A binder for this site had to solve two chemical problems at once: covering a largely nonpolar helical surface, and supplying hydrogen-bond partners to the backbone of a neighbouring strand and the polar loop leading into it. The target was a thioesterase domain-containing protein from Pseudomonadota, possibly just one domain of it, and the binder was a nanobody. Every structure and binding effect described here was computed, and none was measured.

Target sequence: MKADERHLNPLGGVHGGFAATVLDSVTGCAVHSMLEAGVGYGTIDLNIKMCRPIPQNVELLATGNVINLSKNLGISEGKIVDENGKIYAYASATCMIIRK

Starting nanobody: EVQLLESGGGLVQAGDSLRLSCAASGRTFSIFMMGWFRQAPGKEREFVAAIIWSVGSTYYADSVKGRFTISRDNAKNTVYLQMNSLKPEDTAIYYCAAMLASPTMRLKPPDSYDYWGQGTQVTVSS

The two are predicted to dock like this:
């Protein structure tokens, strides 16, 4: 069955749906963690670089960190690495901060 | 703040099918991934299957590929494990687990799950 291979991004065999979902989560959570209670966010841009094919059944670490936080925007980065620090995917994100 | 309740276990014959359910309650919007694990007598808890909550991407242990299917119903906050072609080696307590979204996530299934259900027994006789 070859359907899973057809879901890879053009940059060399990365599961784009998996990487995108993980990176969206850690970059958004990073911004959200810097906000006061009751303040929301929404991701308005997510740019992903697929560095290496993501291996199956390997322990992976996904991390997100804030680059810049202003009144209305949060800029963050995220990466997916293995236990040796090899980078499989990277993203930058822009999040709109939603105040009520 | 997430509670998980498994159901659907029981005694079946080899070759039979069984469907497990895991109902999630509480702050379910925080869930990133749901998984099923199992623990046979005298063995350590092992990964069976996982599903990413928002997009439905699935992962399976090699021992169950082609026989088991994990699925979700987000409207009911429920995850299912359809187990076909059951073997006596599948006998175990089956646990549902949930991994929350966070700025740092370890994606190796056993170490990353934040909440666990109480388990449901599946017994497959020869």
């Amino acid at each position: 069955m070859k359907a899973d291979e057809r879901h890879l991004n053009p940059l060399g065999g990365v599961h784009g749906g998996f990487a995108a979902t993980v990176l969206d989560s850690v970059t958004g959570c990073a911004v959200h963690s810097m906000l006061e209670a009751g303040v929301g966010y929404g991701t308005i841009d997510l740019n992903i670089k697929m560095c290496r094919p993501i291996p199956q059944n390997v322990e992976l670490l996904a991390t997100g960190n804030v680059i810049n936080l202003s009144k209305n925007l949060g800029i963050s980065e995220g990466k997916i690495v293995d236990e040796n620090g090899k980078i499989y995917a990277y993203a930058s994100a822009t999040c709109m901060i939603i105040r009520k | 703040e997430v509670q998980l309740l498994e159901s659907g276990g029981g005694l079946v014959q080899a070759g039979d099918s069984l469907r497990l359910s895991c109902a999630a309650s509480g702050r379910t919007f925080s869930i990133f991934m749901m998984g099923w694990f199992r623990q046979a007598p005298g063995k350590e808890r092992e990964f069976v299957a996982a599903i990413i909550w928002s997009v439905g991407s699935t992962y399976y242990a090699d021992s169950v590929k082609g026989r088991f299917t994990i699925s979700r119903d987000n409207a009911k906050n429920t995850v299912y494990l359809q187990m076909n072609s059951l073997k006596p080696e599948d006998t175990a307590i089956y646990y549902c687990a949930a991994m929350l979204a966070s700025p740092t996530m370890r994606l190796k299934p056993p170490d990353s799950y934040d909440y666990w259900g109480q388990g449901t027994q599946v017994t497959v006789s020869s």

Numbering runs sequentially along each chain, not by an antibody scheme. At the start, the nanobody's Phe32 in CDR1 lay against the target's helical Thr21, Val22 and Ser25, while Ile52 and Tyr59 in CDR2 met the target's Phe18. In CDR3, Pro103, Met105 and Leu107 made backbone hydrogen bonds to the target's Gly64, Ala62 and Leu60, respectively. Each mutant was compared with the reference, the best design up to that point.

The first mutant combined K108R and P109S in CDR3, and it was a far better predicted binder. Neither old residue had held a steady contact. Arg108 hydrogen-bonded to the backbone of the target's Gln56 and lay along Asn57, Val58 and Glu59, and the backbones of both new residues bonded to that glutamate. The framework's Asp62 and Lys65 also reached this loop, although the nanobody's Arg106 lost its salt bridge and Leu107 left the target's Val22. Arginine offers a broad hydrogen-bonding head, and replacing proline frees a backbone NH, so either swap could have helped. Both entered the reference.

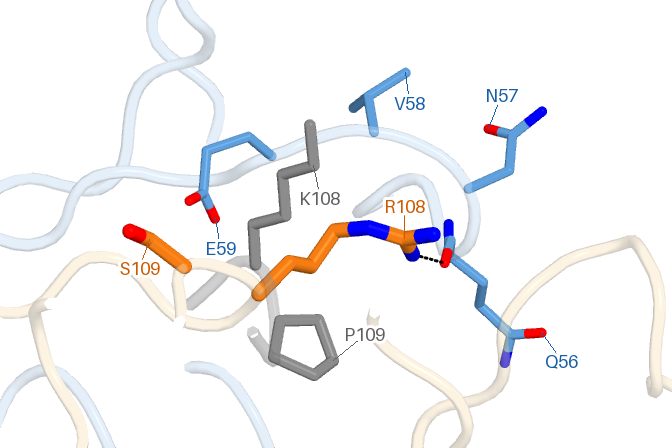
K108R and P109S beside the target's Gln56, Asn57, Val58 and Glu59, with old side chains in gray, new ones in orange and target residues in blue. Each close-up shows one of several predicted models, with close polar atoms joined by dashes; the text goes by what most predictions agree on, which may be fewer bonds.

With Y59R in CDR2 and L107F in CDR3, predicted binding was much weaker. Tyr59 had been touching the target's Gln56 and bonding to the backbone of Val58, while Leu107 sat against the target's Phe18 and Leu60. The mutant could not be placed reliably. A rigid ring may have fitted poorly in the leucine's space, or the new charge may have been unwelcome.

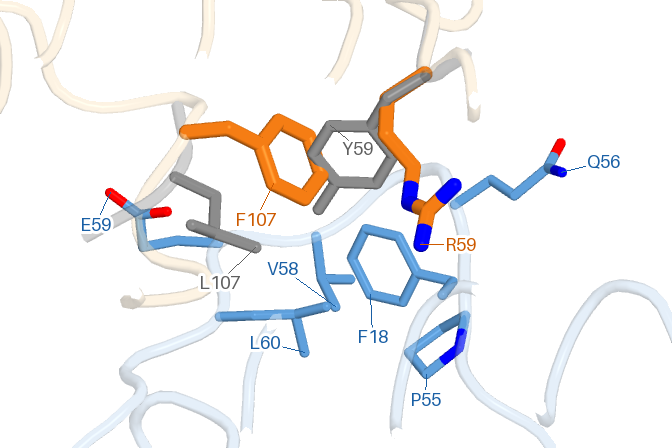
L107F and Y59R, laid onto the earlier pose, with the target's Phe18, Gln56, Val58, Glu59 and Leu60.

The CDR3 pair T104V and R106N underperformed badly in silico. Thr104 had only grazed the target's strand from Leu61 to Thr63, and Arg106 had rested on Leu61. No dependable pose emerged, and such light contacts do little to explain so large a loss.

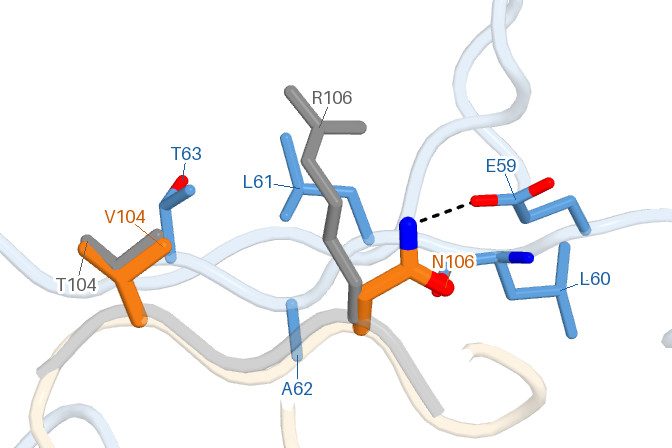
R106N and T104V near the target's Glu59 through Thr63.

P103M and S109H, also in CDR3, were disfavored by the calculation. Like the proline, Met103 covered the target's Cys29 and Ala30 and bonded to the Gly64 backbone, and His109 kept the backbone bond to the target's Glu59. The contacts therefore gave no explanation, though losing proline's rigidity may have carried a cost.

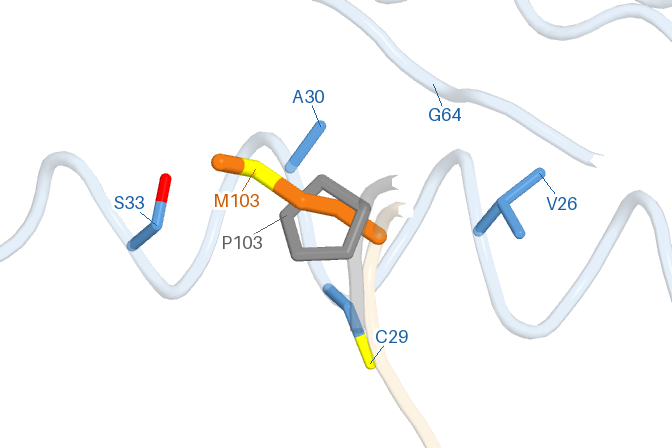
P103M among the target's Val26, Cys29, Ala30, Ser33 and Gly64.

Next came F32Y in CDR1 and V55I in CDR2, and the modelled interface deteriorated sharply. Phe32 had covered the target's Thr21, Val22 and Ser25, with the nanobody's Val55 also on Thr21. The mutant had no trustworthy pose. Each swap added bulk against the same helix, which may have had little room for it.

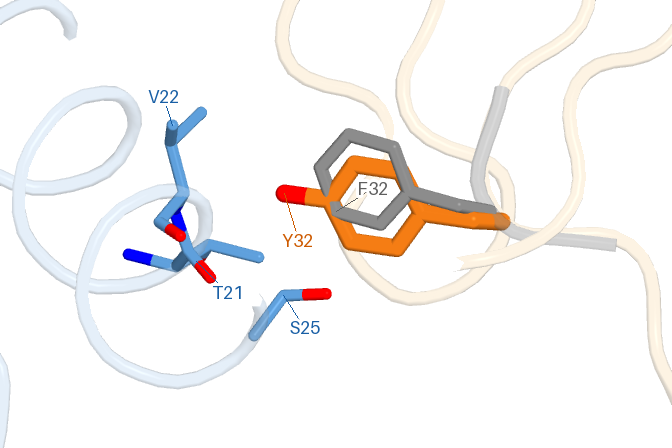
F32Y against the target's Thr21, Val22 and Ser25.

S57T in CDR2 with R108K in CDR3 gave a much poorer predicted binder. Thr57 met the target's Phe18 more fully than serine had. Lys108 kept the bond to the Gln56 backbone but lost the arginine's contacts from Asn57 to Glu59, and the nanobody's Leu107 also lost its bond to the target's Glu59. This suggested that positive charge alone could not replace arginine, although the swap was not tested by itself.

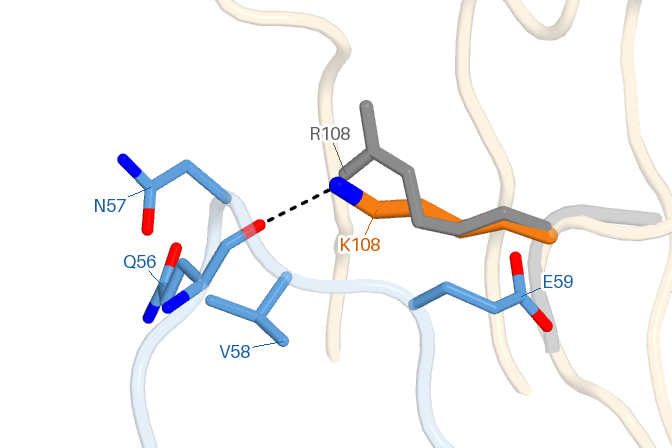
R108K beside the target's Gln56, Asn57, Val58 and Glu59.

F29S in CDR1 and V55S in CDR2 left predicted binding about the same. The nanobody's position 29 had no steady contact with either side chain, and Ser55 only brushed the target's Thr21, where valine had nestled. That nonpolar contact seemed dispensable, and the reference was unchanged.

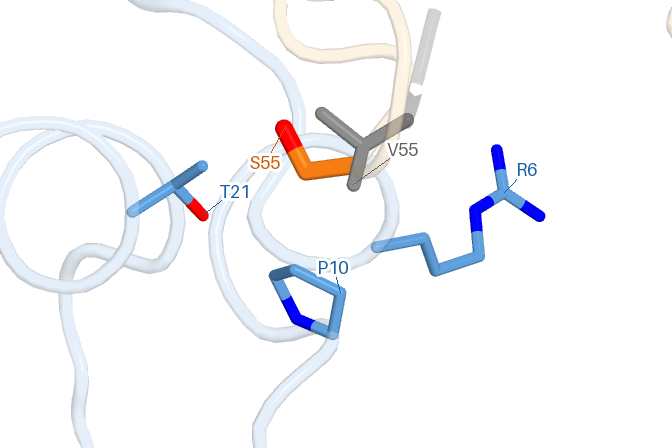
V55S with the target's Arg6, Pro10 and Thr21.

The calculation strongly disfavored F32G in CDR1 combined with S54G in CDR2. Ser54 had scarcely reached the target's Thr21, whereas Phe32 had spanned Thr21, Val22 and Ser25. No convincing pose remained. Removing the aromatic ring was the likelier cause, though glycines could also have loosened both loops.

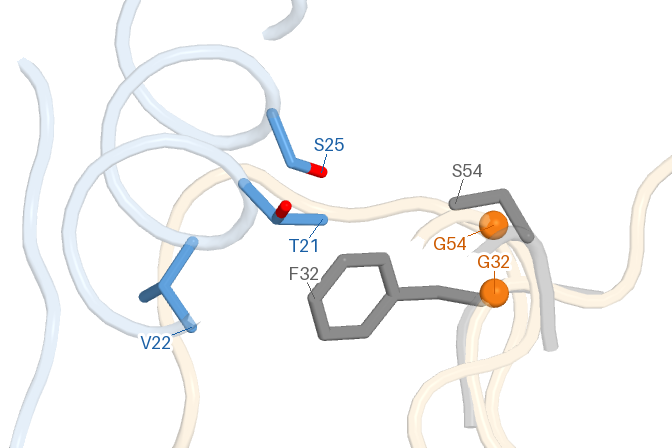
F32G and S54G, superimposed on the earlier pose, by the target's Thr21, Val22 and Ser25.

A mutant carrying S102G and R106N in CDR3 was a far poorer predicted binder. Gly102, like the serine, only skimmed the target's helix. Asn106 traded arginine's contact with the target's Leu61 for a hydrogen bond to Glu59. Meanwhile, the nanobody's Leu107 lost its bond to that glutamate and its packing on Leu60, and the framework's Lys65 released the target's Gln56. The new bond apparently could not repay these losses.

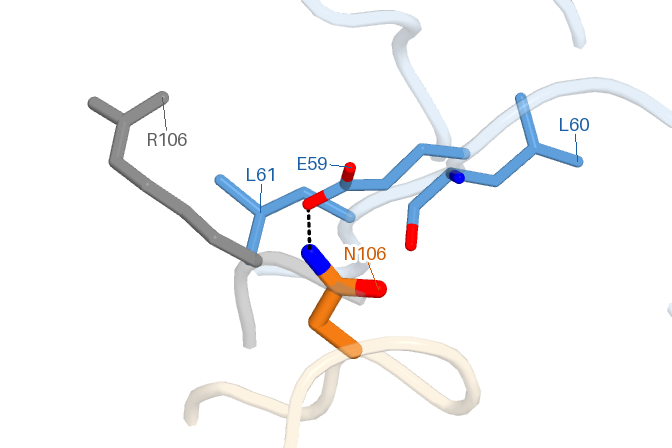
R106N next to the target's Glu59, Leu60 and Leu61.

The CDR2 swaps S57I and Y59E outperformed the reference in silico. Where serine had hardly reached the target's Phe18, Ile57 covered both it and Gly17, a natural job for a branched hydrocarbon. The nanobody's Glu59 gave up tyrosine's loop contacts and also leaned on Phe18. In CDR3, Leu107 regained the target's Val22, and Arg108 exchanged packing on the target's Asn57 and Glu59 for bonds to the backbone of Pro55 and Val58. The credit could not be divided, and both swaps were carried forward.

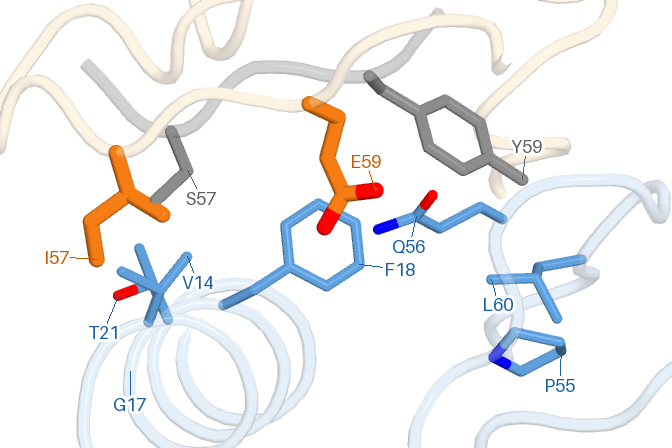
Y59E and S57I with the target's Gly17, Phe18, Thr21, Pro55 and Gln56.

Predicted binding weakened with I57S in CDR2 and T104E in CDR3. Ser57 still touched the target's Phe18 but no longer Gly17, while Glu104 pressed on Leu61 and Thr63, which threonine had only grazed. The result fitted a useful role for isoleucine, but a charge beside the target's leucine could also have hurt.

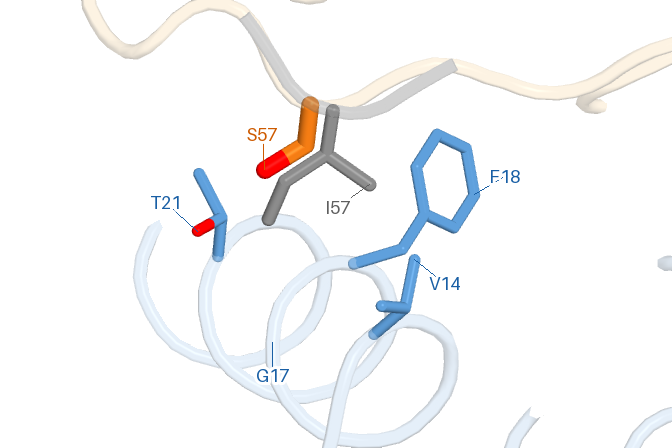
I57S near the target's Val14, Gly17, Phe18 and Thr21.

When S102D and R106N were combined in CDR3, the modelled interface deteriorated severely. In this reference, Ser102 lightly touched the target's Val26 and Cys29, and Arg106 just reached Glu59 through Leu61. The mutant's pose was unreliable. Aspartate may have suited that nonpolar patch poorly, but R106N had now accompanied large losses with three different partners, making it a suspect too.

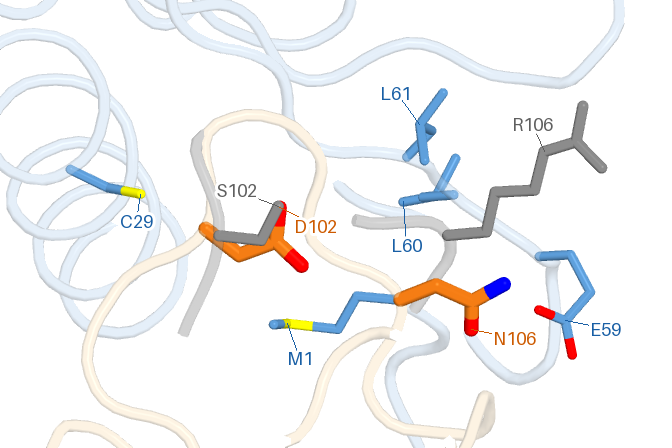
R106N and S102D with the target's Met1, Cys29, Glu59, Leu60 and Leu61.

I52A in CDR2 plus R106S in CDR3 underperformed by a wide margin in silico. Ile52 had bridged the target's Phe18 and Thr21, whereas neither shortened side chain held a steady contact. The nanobody's Met105 took over the target's Val22 from Phe32, and Leu107 lost its bonds to the target's Glu59 and Leu60. The trimming seemed to have unsettled the wider interface.

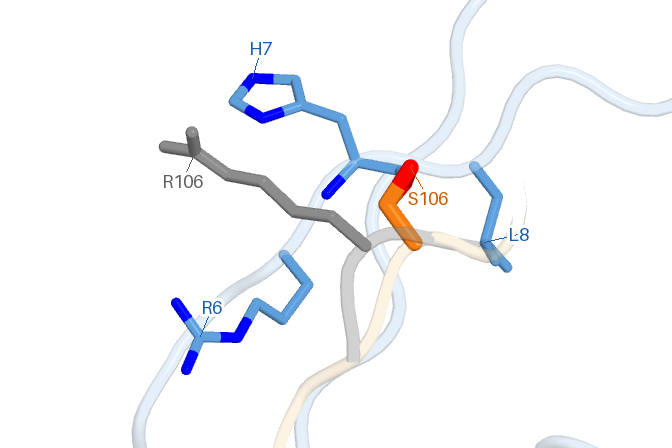
R106S, with the old binder laid onto the new pose, and the target's Arg6, His7 and Leu8.

F29S in CDR1 with V55N in CDR2 was favored by the calculation. Ser29 again made no steady contact, while Asn55 replaced valine's packing on the target's Thr21 with a hydrogen bond. Since F29S with V55S had been neutral on an earlier reference, asparagine was the probable source of the gain, its amide perhaps reaching a partner that the shorter serine could not. Both swaps joined the reference.

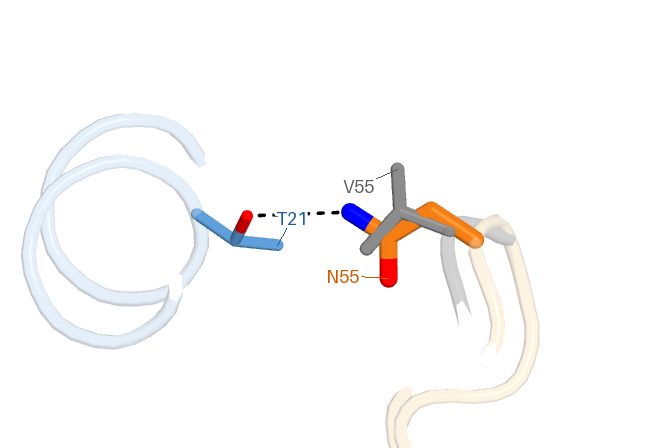
V55N beside the target's Thr21.

I52L in CDR2 and L107Q in CDR3 made predicted binding far weaker. Leu52 preserved the contacts with the target's Phe18 and Thr21. Leu107 had nested among the target's Phe18, Val22, Leu60 and Ala62, but Gln107 kept only Phe18 and lost its backbone bonds. Neighbouring Arg108 lost its bonds to the target's Pro55 and Val58, and new contacts from the nanobody's Met33, Met105 and Arg106 did not compensate. A polar amide in this greasy hollow was the likeliest problem.

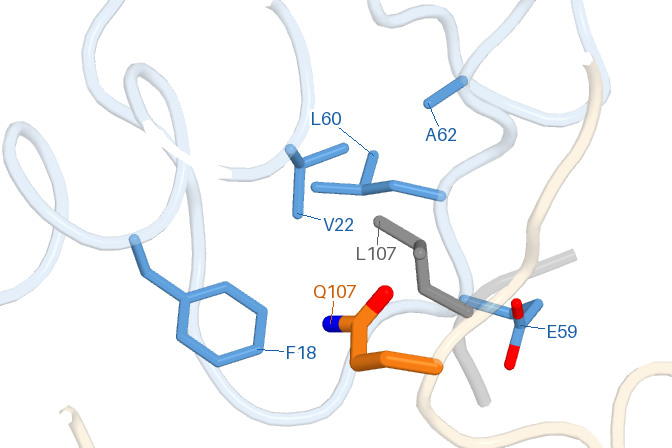
L107Q among the target's Phe18, Val22, Glu59, Leu60 and Ala62.

The CDR3 swaps S102W and L107K were heavily disfavored by the calculation. They put a large ring where serine had skimmed the target's Val26 and Cys29, and a charge into leucine's nonpolar hollow. Either might explain why no reliable pose was found.

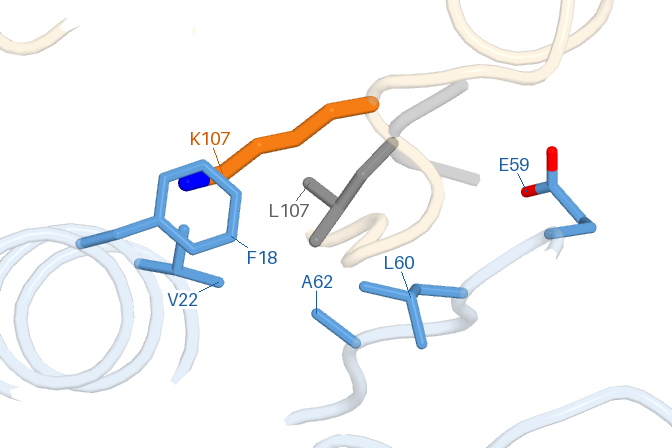
L107K, laid onto the earlier pose, with the target's Phe18, Val22, Glu59, Leu60 and Ala62.

The best design overall carried F29S, V55N, S57I, Y59E, K108R and P109S. It was a far better predicted binder than the starting nanobody, and its interface was modelled with confidence.

Final nanobody: EVQLLESGGGLVQAGDSLRLSCAASGRTSSIFMMGWFRQAPGKEREFVAAIIWSNGITEYADSVKGRFTISRDNAKNTVYLQMNSLKPEDTAIYYCAAMLASPTMRLRSPDSYDYWGQGTQVTVSS

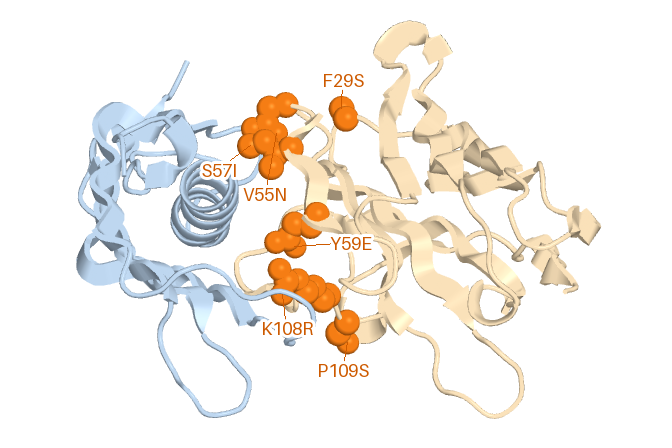
The final complex, with the target in pale blue, the nanobody in pale orange and the side chains that differ from the start as orange spheres.

For this target, the predictions favored nonpolar cover on the helices: the nanobody's Phe32 over Thr21, Val22 and Ser25, its Ile52 and Ile57 around Phe18, and its Pro103 on Cys29 and Ala30. They favored a CDR3 backbone paired with the target's Leu60, Ala62 and Gly64, with the medium-sized aliphatic Leu107 filling the space between helix and strand. Polar groups did well at the edges, with the nanobody's Asn55 bonding to the target's Thr21, and its Arg108, Ser109 and Asp62 holding the target loop from Pro55 to Glu59.

The calculations argued against aromatic, polar or charged replacements for the nanobody's Leu107, changing Phe32, trimming Ile52, returning position 108 to lysine, or disturbing Ser102 and Arg106 despite their light contacts. Because every swap came with a partner, these preferences remained inferences about individual positions.